Side-chain edits in a minibinder against a Bacteroidales sigma-70 factor

The binder covered a mostly helical surface of an RNA polymerase sigma-70 factor from Bacteroidales, spanning an arginine-rich helix, a neighboring patch of leucine and tyrosine, and a hydrophobic C-terminal tail. All structures and binding outcomes described here were computed, and none was measured experimentally.

Target sequence: MKEKHVIDDFELVNRMRKNDQHAFSTLFIKYHSDLLLYCGTFIADRNECEDIIQSIFLELWEKRTELSIDTSLRSFLLRAVRHDCYDAIKHRRIVESHIAYVLECSTATNWDVDHYVSYSELETQINTLLEQFDKKSVDVFRMSRFQSIKYDDIAREMNVSRRTVEVRVGNVLKYLRDNLKDLWPL

Starting binder, 70 residues in three helices: MSLEERFERAASNYKEKKKKARDSDDDDDEDEAEEAMMEYLDVMREVFKSLGLSDDQIDNRVYVYIHIFP

Modelled complex:
Amino acid sequence: MKEKHVIDDFELVNRMRKNDQHAFSTLFIKYHSDLLLYCGTFIADRNECEDIIQSIFLELWEKRTELSIDTSLRSFLLRAVRHDCYDAIKHRRIVESHIAYVLECSTATNWDVDHYVSYSELETQINTLLEQFDKKSVDVFRMSRFQSIKYDDIAREMNVSRRTVEVRVGNVLKYLRDNLKDLWPL
Amino acid sequence: MSLEERFERAASNYKEKKKKARDSDDDDDEDEAEEAMMEYLDVMREVFKSLGLSDDQIDNRVYVYIHIFP
């Protein structure tokens, strides 16, 4: 069935330190899914998440002879993702473009040969549902979830209270939960 | 403990740890929230697997879910 051991990371890292590119590729494949999902909790754009993960593994390879392996490689990688995601969020807020972001999100939910193909029928279903719900609430929800804007800043932008932002986001979440039973069986 | 109970517990634990980490801005609290998130992701994968989804389908479903309901 599944054969996964913590000891295997130690061996793969040691091989990587000796310039074994197969060991490096094995570590990348082993952790890619977990890191991508964790990165997704910070950043909406899947392509940006993929870039962050690739950058982390490039640095891992470049510094392979200098790395301490006294700690868990898994924990090291997860921390690296968190750090780089926070930095990306800070940079994005400095140069944010609302129109460009919205267009990229719409494109990313469609089939594209150069992009991850599983931005799926489910994303389309979600967007269809959102188009049918209260526009003011959906606008606040998209700012929060797709643009990673803090509630206080959303409240200022929309000229409403922070409490109103909280209620609107909650209403959209409830609406989605009620209308997307397929997303969670429980 | 049922899979449903494990899912609810993992979700609740993550939400608690995430709030603590946000309030404290402490690396140890961030590490706990990170671990709780990875446990939550693992249980979520088990839930979708119990529905007969393939591994590729599961990761895509989880990705959409955590992006919408982090």
């Amino acid at each position: 069935m599944k054969e996964k051991h913590v000891i295997d990371d130690f061996e793969l890292v040691n091989r990587m330190r000796k310039n074994d590119q197969h060991a490096f590729s094995t570590l990348f494949i082993k952790y890619h899914s977990d890191l991508l999902l964790y990165c997704g909790t910070f950043i909406a754009d899947r392509n940006e998440c993929e870039d962050i993960i690739q950058s982390i593994f490039l640095e891992l390879w470049e510094k392979r002879t200098e790395l301490s392996i006294d700690t868990s490689l898994r924990s090291f990688l997860l921390r690296a993702v968190r750090h780089d995601c926070y930095d990306a969020i800070k940079h994005r807020r400095i140069v944010e473009s609302h129109i460009a972001y919205v267009l990229e999100c719409s494109t990313a939910t469609n089939w594209d040969v150069d992009h991850y193909v599983s931005y799926s029928e489910l994303e389309t279903q979600i967007n269809t549902l959102l188009e049918q719900f209260d526009k003011k609430s959906v606008d606040v929800f998209r700012m929060s979830r797709f643009q990673s804007i803090k509630y206080d800043d959303i409240a200022r932008e929309m000229n409403v209270s922070r409490r109103t932002v909280e209620v609107r986001v909650g209403n959209v979440l409830k609406y989605l939960r009620d209308n997307l039973k397929d997303l969670w069986p429980l | 403990m049922s899979l449903e109970e494990r899912f609810e517990r993992a979700a609740s634990n993550y939400k608690e740890k995430k709030k603590k980490a946000r309030d404290s801005d402490d690396d140890d609290d961030e590490d706990e929230a990170e671990e709780a998130m990875m446990e939550y992701l693992d249980v979520m994968r088990e839930v979708f697997k119990s529905l007969g989804l393939s591994d590729d389908q599961i990761d895509n479903r989880v990705y959409v879910y955590i992006h919408i309901f982090p």

Each candidate was made from, and compared with, the current lead, initially the starting binder. Residues belong to the binder unless assigned to the target.

The first candidate combined M38Y, R45Y and L51F in helix 2, and computed binding fell sharply. M38 had rested against target D34, Y38 and L78, R45 had bonded to target S33 and D34, and L51 had touched target P185. The candidate could not be placed reliably, so no single edit could be blamed.

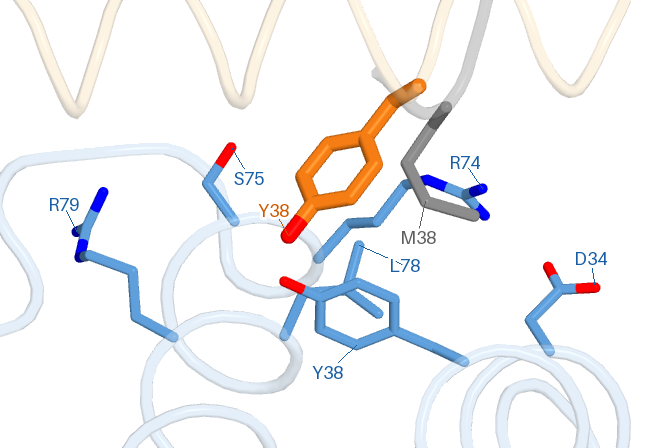
M38Y near target D34, Y38 and L78, with the old side chain gray, the new one orange and target residues blue. Only one of the repeated predictions is pictured each time, with dashes for its possible hydrogen bonds; only those that persist from model to model count as bonds in the text.

Y65I, I66R and H67A in helix 3 were together predicted to be highly deleterious. Y65 had contacted target L183 and W184, I66 target T41, and H67 target A44 and F146. Removing rings and adding charge may have spoiled this largely nonpolar packing, although no dependable complex emerged.

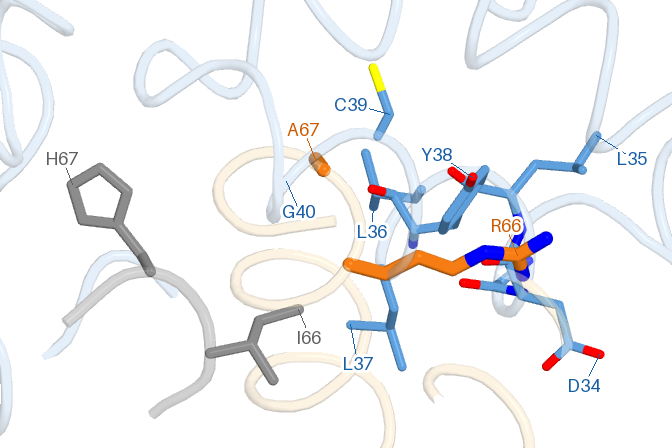
H67A and I66R overlaid on the earlier pose, beside target S33 through G40.

Y65Q alone was strongly disfavored by the calculation. The binding geometry became uncertain, suggesting that a polar amide could not replace the aromatic ring against target L183 and W184.

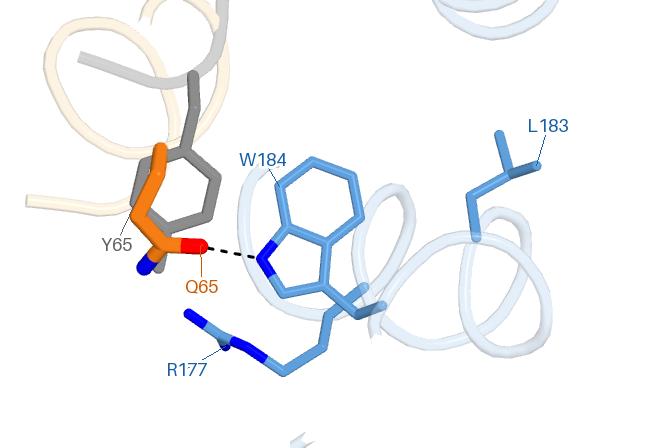
Y65Q with target R177, L183 and W184.

E30D, E34V and R45M were jointly predicted to impair binding severely. Both glutamates had formed salt bridges with target R82, and R45 with target D34. Valine and methionine cannot pair with charges, a plausible cost, but the new contacts could not be modelled reliably.

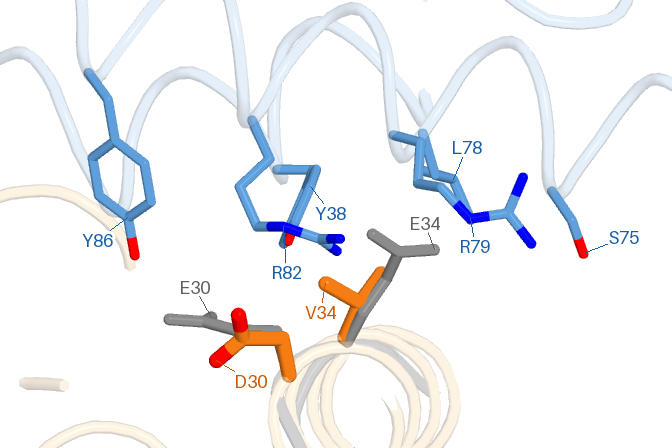
E34V and E30D overlaid on the earlier pose, near target Y38, R82 and Y86.

With F7Q, L51A and H67Q, computed binding went far down. L51 had met target P185 and H67 target A44 and F146, whereas F7 in helix 1 had no stable target partner. No trustworthy arrangement was found, leaving lost packing and a disturbed binder fold both possible.

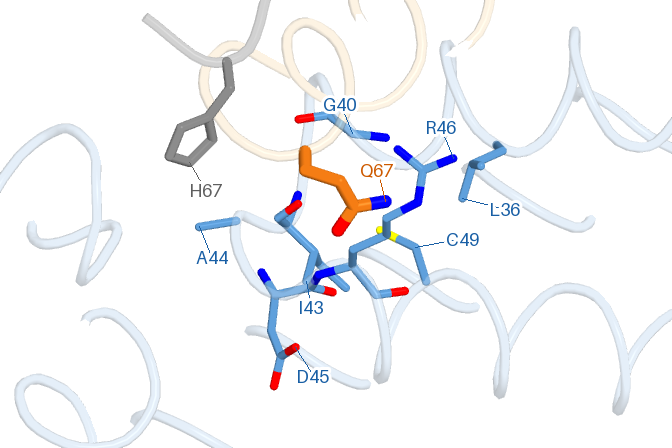
H67Q overlaid on the earlier pose, near target G40, A44 and R46.

E34D in helix 2 was predicted to be beneficial and gave the new lead. The shorter acid kept the hydrogen bond to target Y38, the packing against target Y38 and L78, and the salt bridge with target R82. Elsewhere, E35, L41 and D59 gained contacts with target R74, T41 and L37, respectively, so the shortening may have let the binder settle closer.

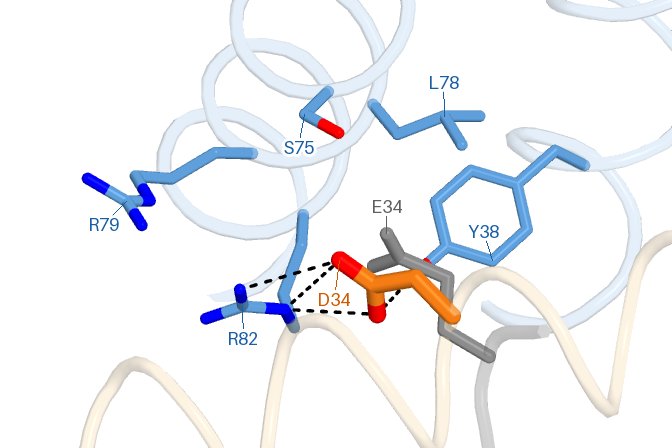
E34D with target Y38, L78 and R82.

The calculation favored the addition of D27E, F69W and P70G, and all three were carried forward with E34D. D27 had only grazed target R79, whereas the longer E27 formed salt bridges with target R79 and R82 and a hydrogen bond with target H83. F69 had lain against target L173 and L176, while the larger W69 lay against target R177, L180 and L183. G70 gave up the proline's contact with target R145. Better reach toward the arginines and a broader aromatic face could both have helped, but neither was isolated.

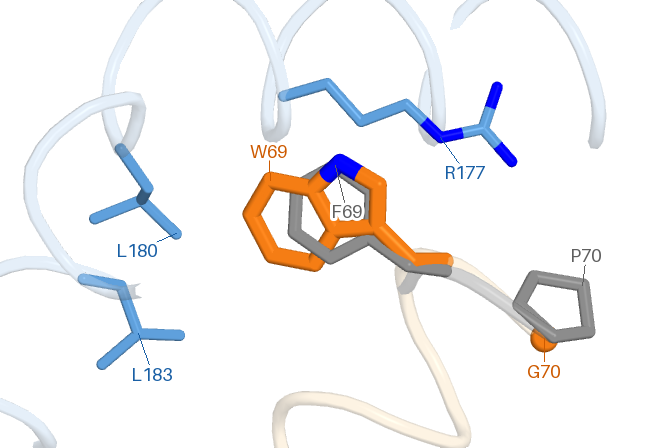
F69W and P70G near target R177, L180 and L183, with the old binder overlaid on the new pose.

R22Q, Y63K and H67N were predicted to be damaging as a set. Q22 found a partner in target Y151, but K63 retained only target G40, losing target A44 and W111. Position 67 exchanged a hydrogen bond to the backbone of target G40 for a backbone-mediated bond with target R145. The losses apparently outweighed the gains.

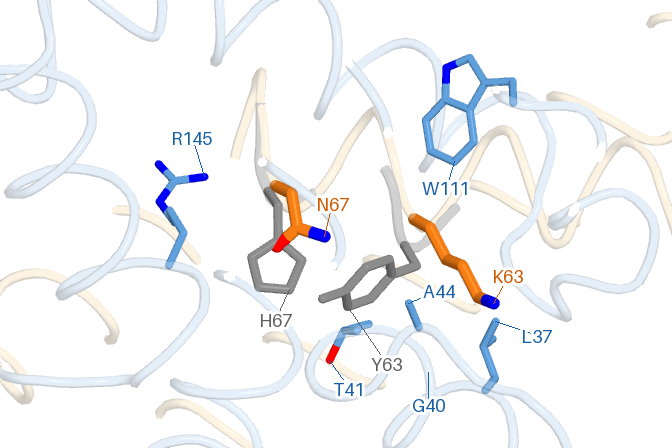
H67N and Y63K with target G40, A44, W111 and R145.

Computed binding dropped steeply with H67Y. The histidine's hydrogen bond to the backbone of target G40 gave way to one with that of target L37, and the tyrosine pressed against target L37, G40 and T41. The binder shifted, separating F7 from target W184 and E35 from target R74, which suggested that the larger ring did not fit the existing arrangement.

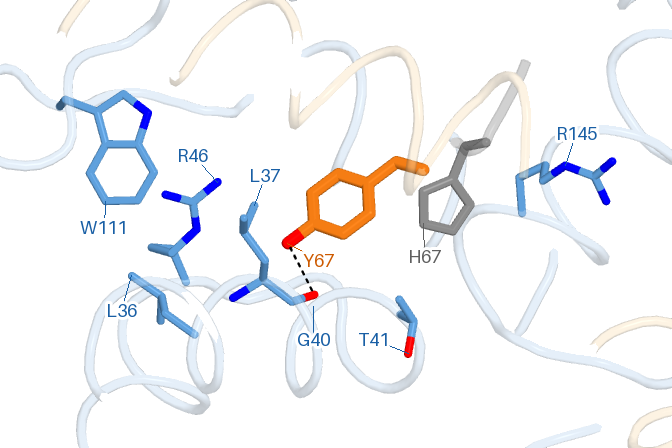
H67Y with target L37, G40 and T41.

A candidate carrying R22Q, M38L and H67N was heavily disfavored by the calculation. Q22 merely brushed target R162, and N67 preserved the bond to the backbone of target G40. L38 kept target R74 and L78 but lost target D34 and Y38, while L41 lost target Y38 and T41. Thinner packing along helix 2 may have contributed.

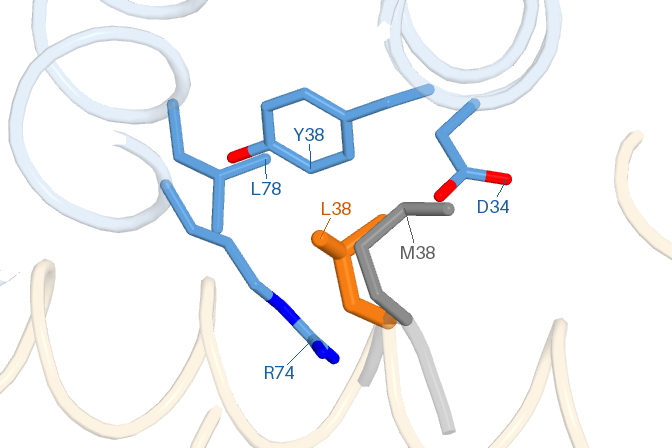
M38L with target D34, Y38, R74 and L78.

R61Y, Y63K and H67N together were predicted to be very damaging. Position 61 moved from target L183 to target L122, K63 traded target A44 and W111 for target L37, and N67 engaged target T41, R145 and F146 instead of target G40. M44 also left target W184, so a looser hold on the hydrophobic tail was one possible cause.

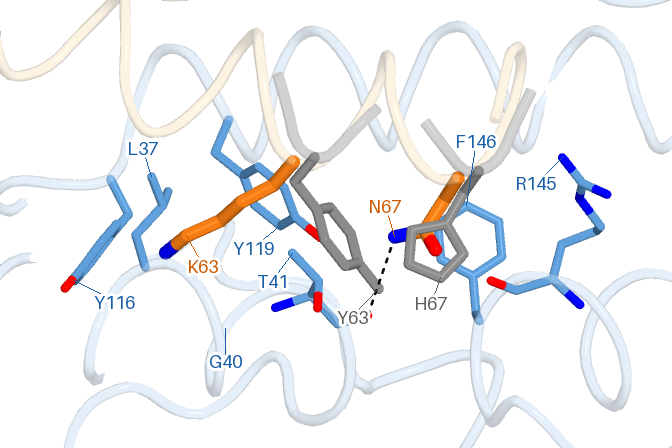
H67N and Y63K with target L37, T41, R145 and F146.

E8F in helix 1 lowered computed binding. Neither side chain made steady contact with the target, and the interface did not explain the result.

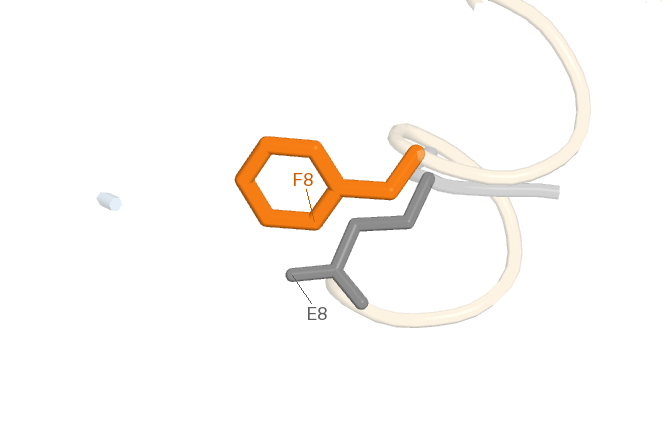
E8F, with no target residue near enough to be drawn.

On its own, M38L was predicted to be deleterious. Leucine still touched target D34, R74 and L78 but no longer target Y38. The longer, unbranched methionine was probably better able to reach that ring.

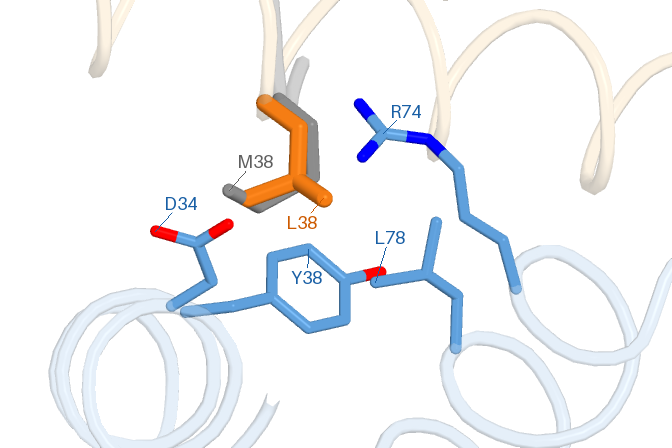
M38L beside target D34, Y38, R74 and L78.

V62L in helix 3 was predicted to impair binding greatly. Both side chains contacted target L37, but the binder moved, and F7, E35 and M38 lost target W184, R74 and Y38, respectively. The site seemed to have little room for an extra carbon.

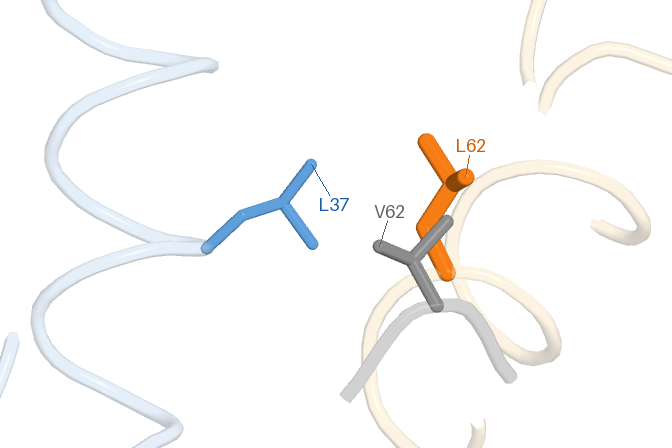
V62L with target L37.

The calculation disfavored R45K. Lysine preserved the salt bridge with target D34 but lost the hydrogen bond to target S33 and the contact with target L37. Charge alone appeared insufficient to replace arginine's longer reach and broad guanidinium group.

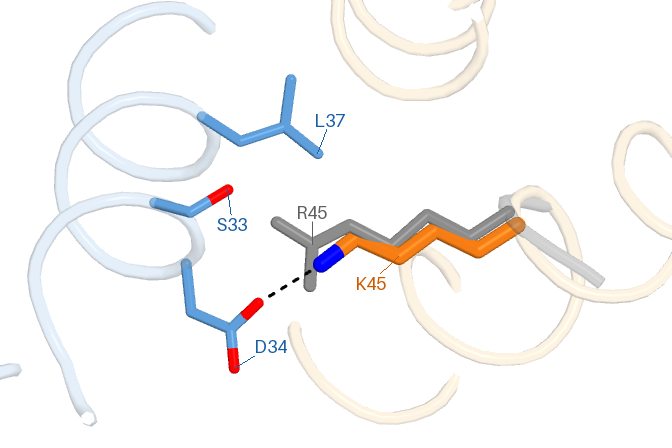
R45K with target S33, D34 and L37.

The best design overall carried D27E, E34D, F69W and P70G, and its computed binding was far above that of the starting binder.

Final sequence: MSLEERFERAASNYKEKKKKARDSDDEDDEDEADEAMMEYLDVMREVFKSLGLSDDQIDNRVYVYIHIWG

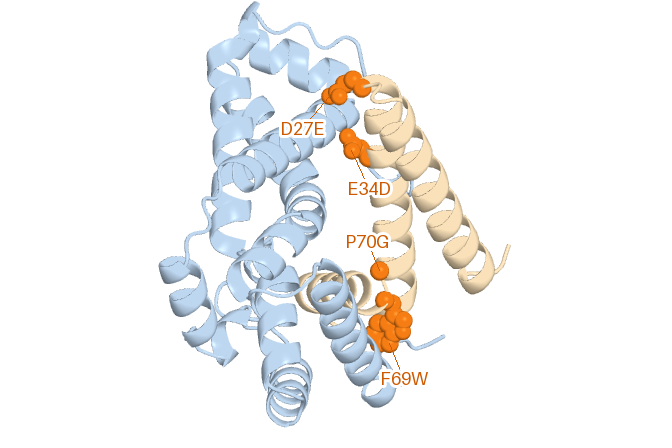
The final complex, with the target pale blue, the binder pale orange and side chains that differ from the start as orange spheres.

The predictions favored a binder that met target R79 and R82 with acids on helix 2, at positions 27, 31 and 34, with the short aspartate preferred at 34. Further along that helix, they favored a flexible methionine at 38 against target Y38 and an arginine at 45 against target S33, D34 and L37. On helix 3, they preferred a compact valine at 62, an aromatic ring at 65 against target W184, and histidine over tyrosine at 67. E27, Y63, W69 and G70 were supported only by grouped edits. The changes predicted to be worth avoiding were extra bulk at 62 or 67, a polar amide at 65, and seemingly conservative swaps at 38 or 45 that kept the side chain's character but shed some of its contacts.